Editing a nanobody against the RNA-binding domain of ribonuclease 3

Our target is the double-stranded RNA-binding domain of ribonuclease 3 from Rhodobacter capsulatus. The site is one face of a small beta sheet and the loops beside it, a mixture of nonpolar side chains, exposed backbone and charged groups. Our binder is a nanobody of 115 residues.

Here is the target: DPKTALQEWAQARGLPPPRYETLGRDGPDHAPQFRIAVVLASGETEEAQAGSKRNAEQAAAKALLERLER

And here is the starting design: QVQLQESGGGLVQPGGSLRLSCAASGSISSFHFLGWYRQPPGKQREWVATITRAGETYYADSVKGRFAISRDNAKNTVYLQMNDLKPEDTAVYYCNANSVLRQSWGQGTQVTVSS

Here is the predicted structure of the unmutated complex.
Amino acid sequence: DPKTALQEWAQARGLPPPRYETLGRDGPDHAPQFRIAVVLASGETEEAQAGSKRNAEQAAAKALLERLER
Amino acid sequence: QVQLQESGGGLVQPGGSLRLSCAASGSISSFHFLGWYRQPPGKQREWVATITRAGETYYADSVKGRFAISRDNAKNTVYLQMNDLKPEDTAVYYCNANSVLRQSWGQGTQVTVSS
């Protein structure tokens, strides 16, 4: 689970848990698209979009973790 | 761009206390993280404490029980109360404000703990 992995990445470095923010919601009510961003206390961020807040958060966390592990 | 200015550093004996302040030039209410970091002599900057927008507080293990972070949104100010200070707390302390879209750092204030 990318959110758990990102939280563990932060914890291993003594940082607080990542924070997620909804940037916006688009699309019709029956097919919404949520834009979500994640930020670490150290300043790194990523964003993603998905049909639910949970899926968008997972996608943002995955993208950020992939950048951090390069 | 919010500007941050630390104050309250100085020379203190082991076991003493100091209170650091970080004044912001604008609103701090929208930042996800407000925090304190420190850079000991010859070392990399390290995280000390964070307070979230919701008021949750987090501390590095080395300072838990001795330091307390707080905020006053009306005054756009973040505080770090430092108690039971030890020589290893000697460092330049930096205030940081962080959100999805922006990050700001202060210029730092020196804290020296020495006999």
């Amino acid at each position: 689970d990318p959110k758990t992995a990102l939280q563990e990445w932060a914890q291993a470095r003594g940082l607080p848990p990542p924070r997620y923010e909804t940037l916006g919601r688009d699309g019709p009510d029956h097919a919404p698209q949520f834009r979500i961003a994640v930020v670490l206390a150290s300043g790194e961020t990523e964003e993603a979009q998905a049909g639910s807040k949970r899926n968008a958060e997972q996608a943002a966390a995955k993208a950020l973790l992939e950048r951090l592990e390069r | 761009q919010v500007q941050l200015q630390e104050s309250g550093g100085g020379l203190v004996q082991p076991g003493g206390s100091l209170r650091l302040s970080c004044a912001a030039s604008g609103s701090i209410s929208s930042f996800h993280f407000l925090g304190w970091y420190r850079q000991p002599p010859g070392k990399q900057r390290e995280w000390v404490a964070t307070i979230t927008r919701a008021g949750e507080t987090y501390y590095a293990d080395s300072v838990k029980g001795r330091f307390a972070i707080s905020r006053d949104n009306a005054k756009n100010t973040v505080y770090l109360q430092m108690n039971d200070l030890k020589p290893e707390d000697t460092a330049v302390y930096y205030c940081n404000a962080n959100s999805v879209l922006r990050q700001s750092w202060g210029q730092g204030t020196q804290v020296t703990v020495s006999s």

We number each chain sequentially, without an antibody numbering scheme. All the structures and binding effects are computed, and would need experiments to confirm them.

On the target, a loop carrying Gly14, Leu15, Pro16 and Pro17 leads into a strand bearing Arg19, Glu21 and Leu23. Next door, Ala37, Val39 and Leu40 run into a turn from Ala41 to Gly43. The nanobody meets this surface with its three binding loops, CDR1, CDR2 and CDR3, and with framework residues Tyr37 and Trp47. In each round we edit the best design so far, the incumbent, and compare the two. Edited residues always belong to the binder.

Round 1. We change Phe33 to Leu in CDR1 and Val100 to Gly in CDR3. Phe33 lies against the target's Pro16, Arg19, Val39, Leu40 and Ala41, while Val100 covers its Ala37 and Val39. With these edits in place, the binder is predicted to underperform the incumbent. No reliable bound structure emerges. Both edits remove nonpolar bulk, which probably leaves the sheet poorly covered, but we cannot divide the blame. We keep the starting design.

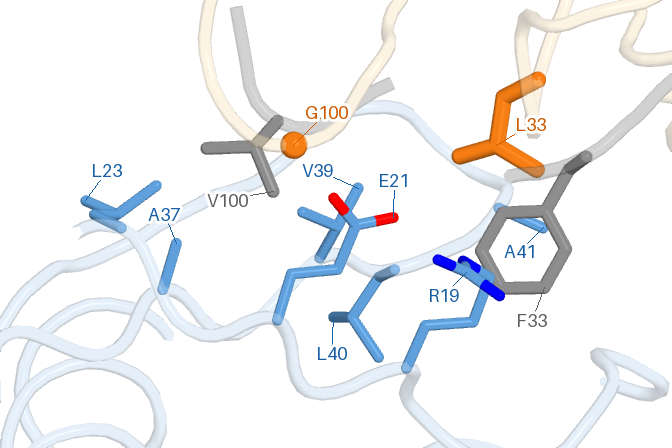
Phe33 to Leu and Val100 to Gly near target Arg19, Ala37, Val39 and Ala41, with old side chains in gray, new ones in orange and target residues in blue. Here and below, any dashes link polar atoms that lie close in one sampled model; only those that persist from model to model count as bonds in the text.

Round 2. We change Asn98 to Ile in CDR3, where the asparagine hydrogen-bonds to the target backbone at Leu40 and Ala41. It seems, from the prediction, that this variant binds far more strongly than the incumbent. Ile98 rests on the target's Ala41, and other contacts shift: binder Tyr58 reaches Leu15, Val100 reaches Glu21 and Leu101 reaches Leu23, while His32 loses some packing. Hydrogen bonds must compete with water, so burying a nonpolar side chain may simply pay better here. This is our new incumbent.

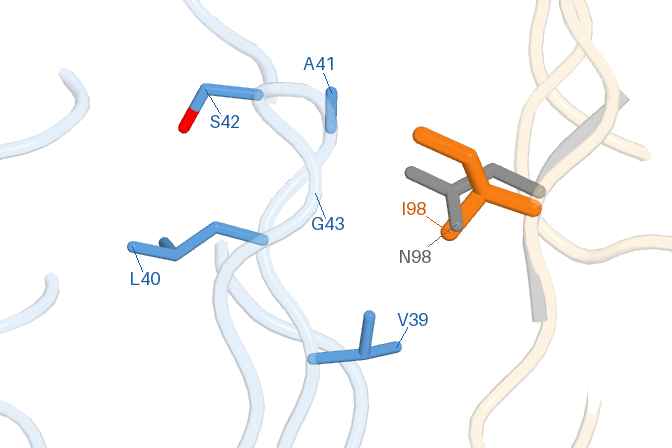
Asn98 to Ile beside the target stretch from Val39 to Gly43.

Round 3. We change His32 to Tyr in CDR1 and Leu101 to His in CDR3. His32 leans on the target's Arg19 and hydrogen-bonds to its Glu21, and Leu101 sits against its Leu23. Should these edits be made, recognition of the target is expected to deteriorate sharply. Tyr32 keeps the hydrogen bond and adds packing on Glu21 and Val39, but His101 only grazes Leu23 and Glu47. Meanwhile, binder Arg53 comes close to the target's Arg19, and binder Glu56 loses its salt bridge to that arginine. Repulsion between the positive charges is a plausible cost, so the incumbent stays.

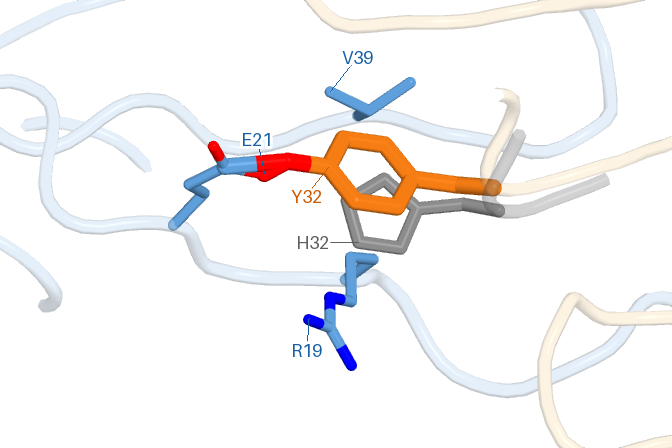
His32 to Tyr with target Arg19, Glu21 and Val39.

Round 4. We change His32 to Asp and Ile98 to Leu, replacing the residues that meet the target's Arg19 and Glu21, and its Ala41, respectively. Looking at this pair, the predicted binding verdict is unfavorable. Asp32 forms a salt bridge with Arg19, but also sits near the like charge of Glu21. Leu98 spreads over Val39, Ala41 and Gly43, while binder Gln103 loses Gly43 and Glu56 loses Arg19. An acid at position 32 may just swap one salt bridge for another and add a repulsion, though the leucine could also contribute. Neither edit is kept.

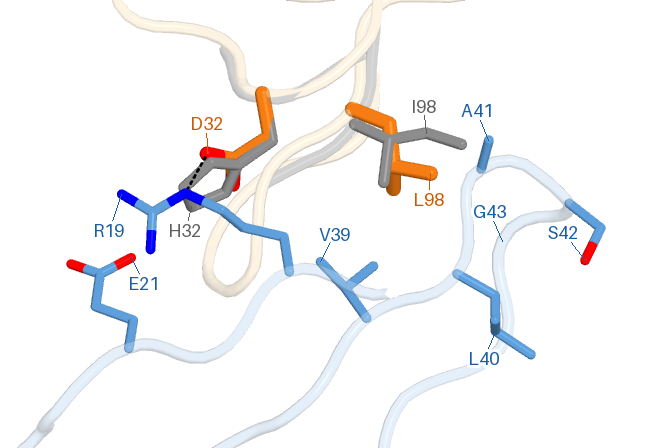
Ile98 to Leu and His32 to Asp with target Arg19, Glu21, Val39, Ala41 and Gly43.

Round 5. We change His32 to Tyr, at the same spot by the target's Arg19 and Glu21, together with Ser99 to Ile in CDR3, where the serine just brushes its Val39. With these edits in place, the binder is predicted to fall far short of the incumbent. Ile99 finds no lasting contact, and binder Val100 comes off Ala37 and Val39, although Leu101 picks up Thr45. Again Arg53 approaches Arg19 and the Glu56 salt bridge goes. A disturbed CDR3 and the charge repulsion may both count, and we keep neither edit.

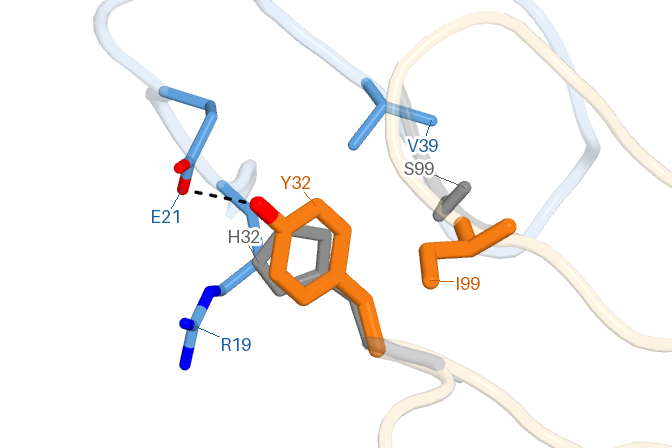
His32 to Tyr and Ser99 to Ile near target Arg19, Glu21 and Val39.

Round 6. We change His32 to Tyr, Arg53 to Asp in CDR2, Leu101 to His and Gln103 to Asn. His32 meets the target's Arg19 and Glu21, Arg53 has no stable partner, Leu101 touches Leu23, and Gln103 lies against Gly43 and hydrogen-bonds to its backbone. In the model, it seems that this variant binds more strongly than the incumbent. Asp53 forms a salt bridge with Arg19 as Glu56 gives up its own, and Tyr32 covers Arg19, Glu21 and Val39. His101 and Asn103 make only glancing contacts. Notice that this is round 3 plus the edits at 53 and 103. Turning repulsion into attraction is the likeliest explanation, though those two edits are not separated. All four go forward.

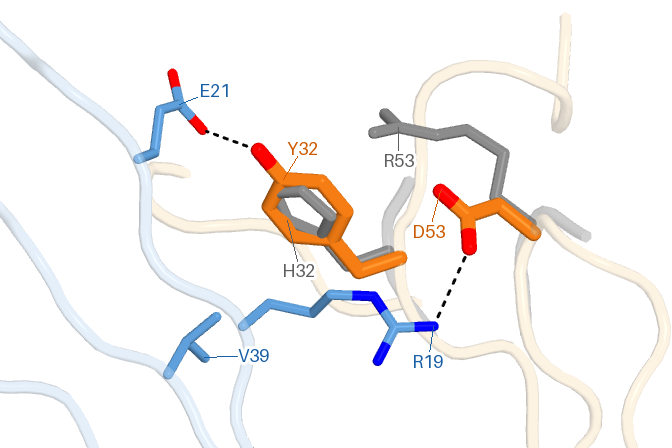
His32 to Tyr and Arg53 to Asp with target Arg19, Glu21 and Val39.

Round 7. We change Ala54 to Ser, at a CDR2 position with no regular target contact. Should this edit be made, recognition is expected to continue essentially unaltered. The serine finds no partner either, so its hydroxyl presumably just meets water. The incumbent keeps Ala54.

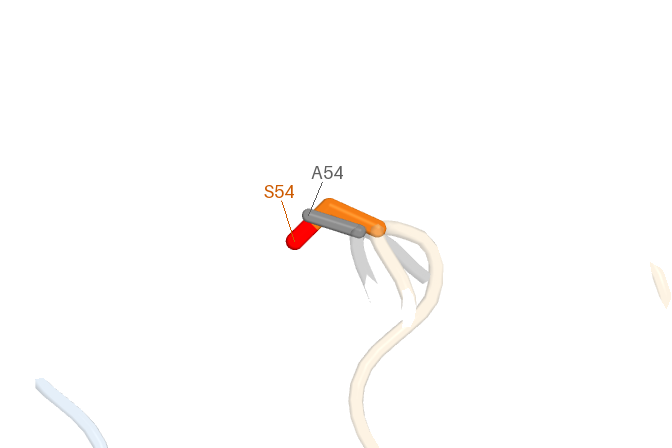
Ala54 to Ser, with no target residue close enough to be drawn.

Round 8. We change Asn103 to Ser in CDR3, where the asparagine lightly touches the target's Gly43. Looking at this edit, the computed binding verdict is unfavorable. Ser103 makes no persistent contact, and binder Ile98 loses its packing on Ala41. So a residue at the rim may matter by helping to position another. We retain Asn103.

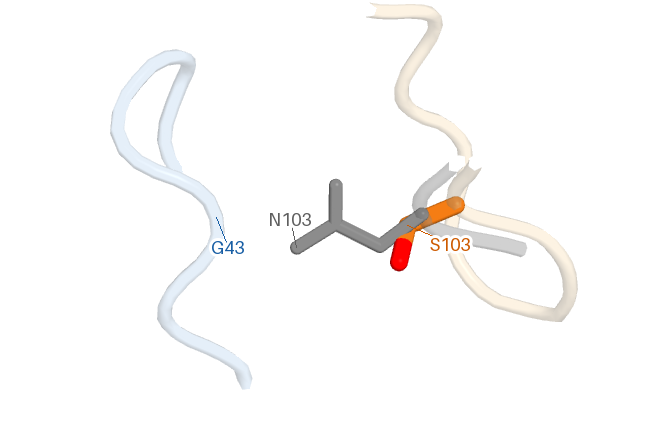
Asn103 to Ser near target Gly43.

Round 9. We change Thr52 to Glu, Asp53 to Ser, Ile98 to Leu and Asn103 to Tyr. On the target, the old residues respectively touch Pro16, pair with Arg19, rest on Ala41 and skim Gly43. With these edits in place, the binder is predicted to underperform the incumbent badly. The model cannot settle on a binding arrangement. Removing the acid at 53 and putting a charge against a proline are both suspects, but we cannot single out a cause. We discard the set.

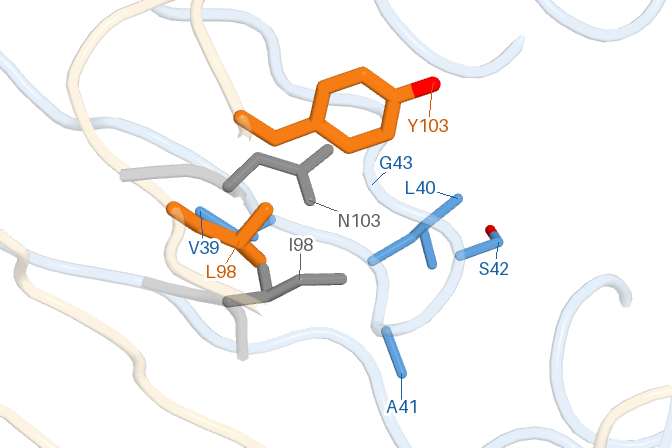
Ile98 to Leu and Asn103 to Tyr beside the target stretch from Val39 to Gly43.

Round 10. We change Tyr32 to Arg and Phe33 to Tyr. Tyr32 spans the target's Arg19, Glu21 and Val39, and Phe33 fills the space among its Pro16, Arg19 and Val39 to Ala41. It seems that this variant's predicted binding is far weaker than the incumbent's. Arg32 gains a salt bridge with Glu21 but abandons Arg19 and Val39. Tyr33 hydrogen-bonds to the backbone of Pro17, Arg19 and Val39 but leaves Pro16. Elsewhere, binder Ile98 gains Gly43 and Tyr58 loses Leu15. The new polar bonds apparently fail to repay the lost packing, and the incumbent stands.

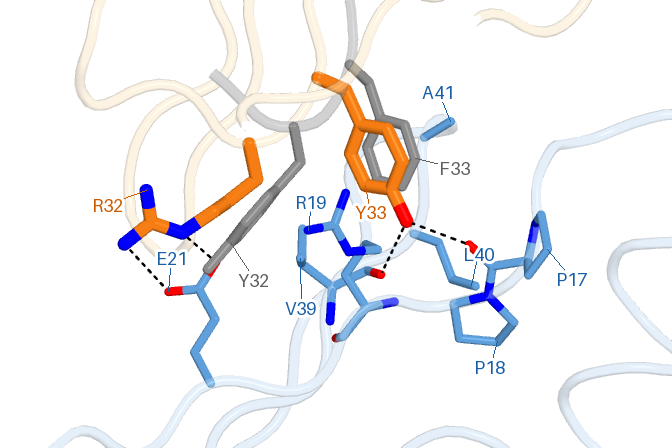
Phe33 to Tyr and Tyr32 to Arg with target Pro17, Arg19, Glu21 and Val39.

Round 11. We change Thr52 to Ile in CDR2, where the threonine sits against the target's Pro16. Should this edit be made, recognition is predicted to deteriorate. Ile52 still touches Pro16, while binder His101 settles onto Leu23 and Val100 leaves Ala37. These contacts do not clearly explain the result; perhaps a small polar side chain fits better so near Arg19. Thr52 stays.

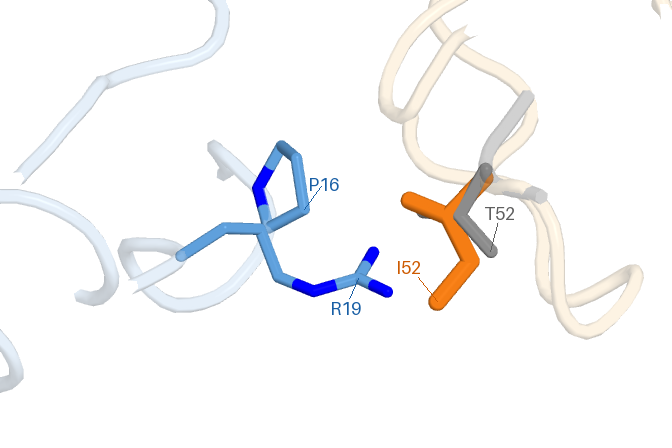
Thr52 to Ile with target Pro16 and Arg19.

Round 12. We change Tyr58 to Asn in CDR2 and Ser99 to Asp. Tyr58 lies along the target's Leu15, Pro16 and Pro17, whereas Ser99 has only a faint contact with its Val39. Looking at this pair, the predicted binding verdict is strongly unfavorable. Asn58 hydrogen-bonds to the backbone of Gly14, but of its old partners keeps only Pro16. Asp99 remains marginal, and binder Val100 loses Ala37. Aromatic rings stack well on prolines, so losing the ring is a likely cost, though Asp99 may add to it. We keep neither.

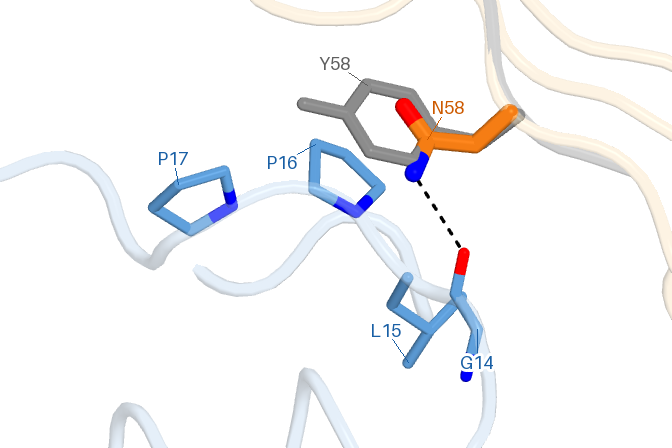
Tyr58 to Asn beside target Gly14, Leu15, Pro16 and Pro17.

Round 13. We change Tyr58 to Leu on its own, again replacing the ring over the target's Leu15, Pro16 and Pro17. With this edit in place, the binder is expected to trail the incumbent by a wide margin. Leu58 reaches only Pro16, and binder Trp47 loses Leu15 as well. Being hydrophobic is apparently not enough, and this loop seems to need a broad, flat partner. Tyr58 remains.

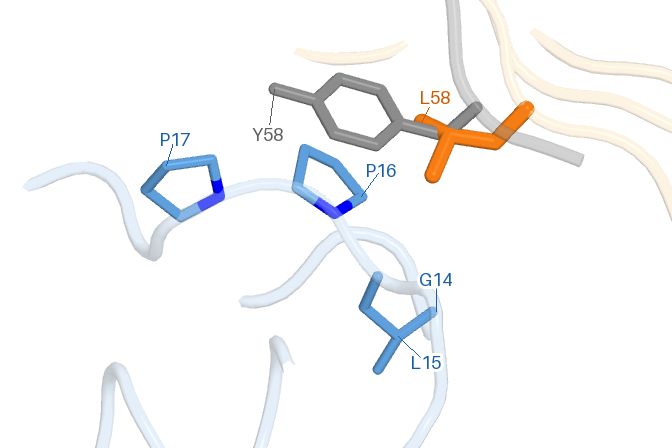
Tyr58 to Leu beside the target loop from Gly14 to Pro17.

Round 14. We change Tyr32 to Leu, where the tyrosine covers the target's Arg19, Glu21 and Val39 and hydrogen-bonds to Glu21. It seems, by prediction, that this variant binds about as strongly as the incumbent. Leu32 covers the same residues without the hydrogen bond, and binder Val100 slips off Ala37. This suggests that packing matters more here than the hydroxyl does. With nothing gained, we stay with Tyr32.

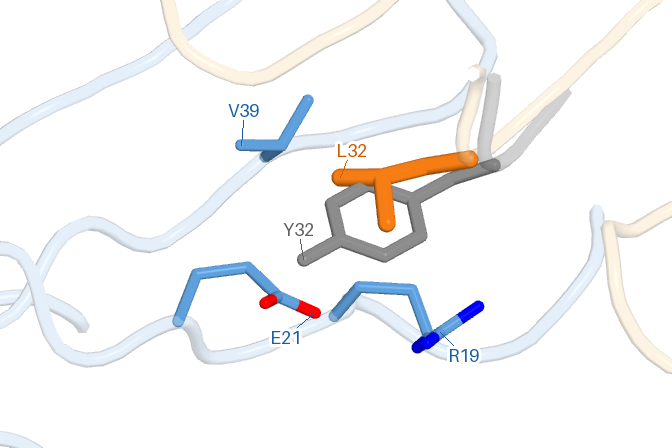
Tyr32 to Leu with target Arg19, Glu21 and Val39.

Round 15. We change Gly55 to Asp in CDR2 and Arg102 to Glu in CDR3. Neither old residue is in steady touch with the target. Should these edits be made, recognition is predicted to improve. The new residues make no steady contacts either, but binder Glu56 regains its salt bridge with Arg19. The effect looks indirect, perhaps through a more negative surface or an adjusted CDR2, and we cannot credit either edit alone. Both join the incumbent.

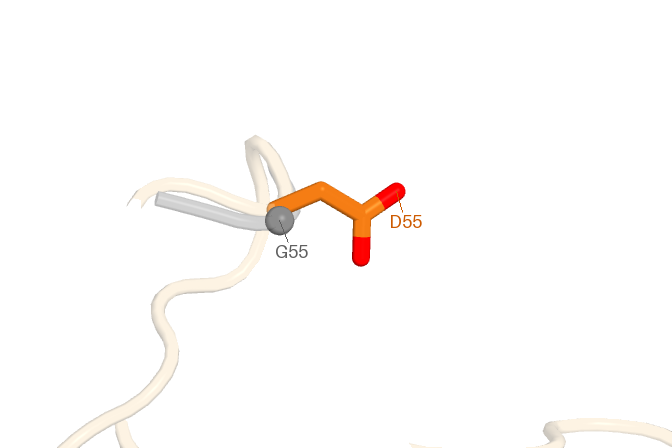
Gly55 to Asp, with no target residue near enough to be drawn.

Round 16. We change Phe33 to Asp, Asp53 to Glu, Asn96 to Ser and Ser99 to Phe. Phe33 occupies the target's central patch around Val39, Asp53 pairs with its Arg19, and Asn96 and Ser99 graze its Ala41 and Val39, respectively. Looking at this set, the computed binding verdict is heavily unfavorable. We get no trustworthy model of the complex. Putting a carboxylate into a largely nonpolar patch is the obvious suspect, but it is not tested alone. The incumbent is unchanged.

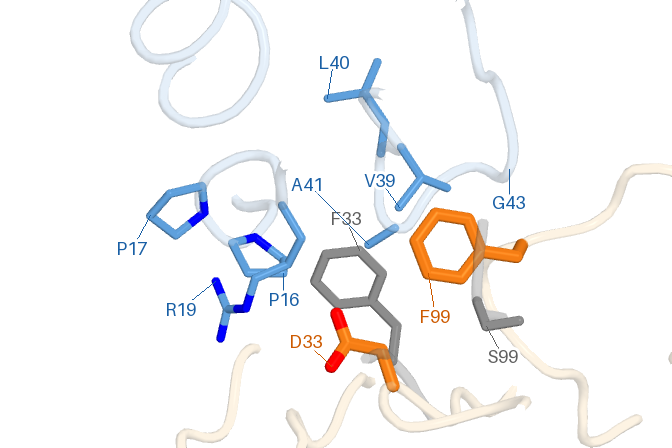
Phe33 to Asp and Ser99 to Phe, laid onto the earlier design's pose, near target Pro16, Arg19, Val39 and Ala41.

Round 17. We change only Asp53 to Ser, at the position that forms a salt bridge with the target's Arg19. With this edit in place, the binder is predicted to do far worse than the incumbent. Ser53 hardly reaches Arg19, the salt bridge from binder Glu56 disappears too, and Val100 trades Ala37 for Leu23. This isolates the value of Asp53, whose charge probably helps hold CDR2 against the arginine. We keep the aspartate.

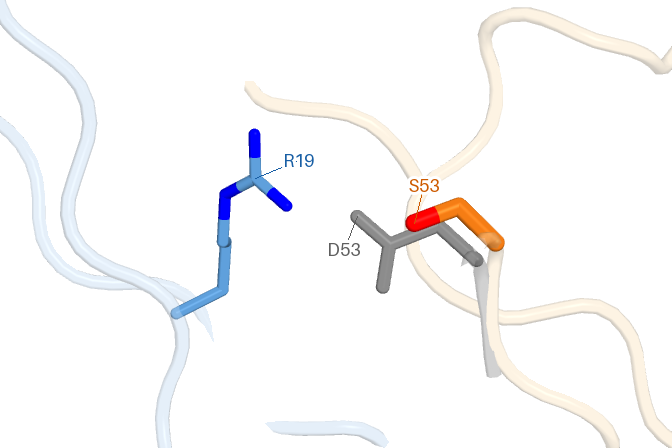
Asp53 to Ser with target Arg19.

Round 18. We change Phe33 to Trp, Tyr58 to Met, Val100 to Asn and Asn103 to His. On the target, Phe33 fills the central patch, Tyr58 covers Leu15 and Pro16, Val100 meets Glu21, Ala37 and Val39, and Asn103 brushes Gly43. It seems that this variant's modelled binding is far weaker than the incumbent's. No dependable complex emerges. Crowding at 33, a missing ring at 58 and a polar group at 100 could each contribute. None of these edits is kept.

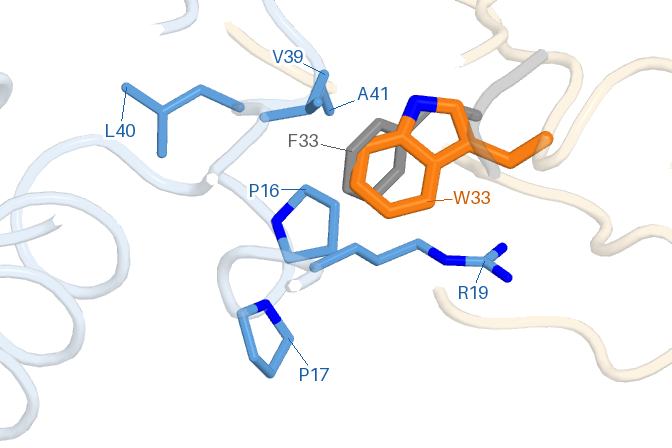
Phe33 to Trp with target Pro16, Pro17, Arg19, Val39, Leu40 and Ala41.

The best design overall is therefore the one from round 15: QVQLQESGGGLVQPGGSLRLSCAASGSISSFYFLGWYRQPPGKQREWVATITDADETYYADSVKGRFAISRDNAKNTVYLQMNDLKPEDTAVYYCNAISVHENSWGQGTQVTVSS

It carries His32 to Tyr, Arg53 to Asp, Gly55 to Asp, Asn98 to Ile, Leu101 to His, Arg102 to Glu and Gln103 to Asn. It is predicted to bind far better than the starting design, and its interface is modelled with confidence.

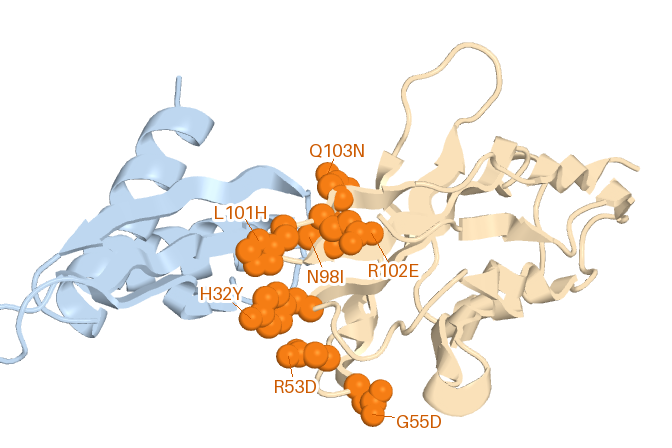
The final complex, with the target in pale blue, the binder in pale orange and side chains that differ from the start as orange spheres.

So what does this target want? The predictions favor a nonpolar core. Binder Phe33 sits among the target's Pro16, Arg19, Val39, Leu40 and Ala41, and Val100 covers its Ala37 and Val39, although neither is ever edited alone. Ile98 rests on Ala41, whose backbone also hydrogen-bonds to binder Tyr37. Position 32 takes either tyrosine or leucine across Arg19, Glu21 and Val39. The target's Gly14 to Pro16 loop favors broad aromatic cover from Tyr58, alongside Trp47 and Thr50.

Around the target's Arg19, the predictions favor negative charge from Asp53 and Glu56, with Thr52 adding a hydrogen bond in the final model. At the rim, they prefer asparagine to serine at 103. They argue against an arginine facing Arg19, against stripping the acid from 53 or the ring from 58, and, less certainly, against charges at 32 or swapping the packing at 33 for polar bonds.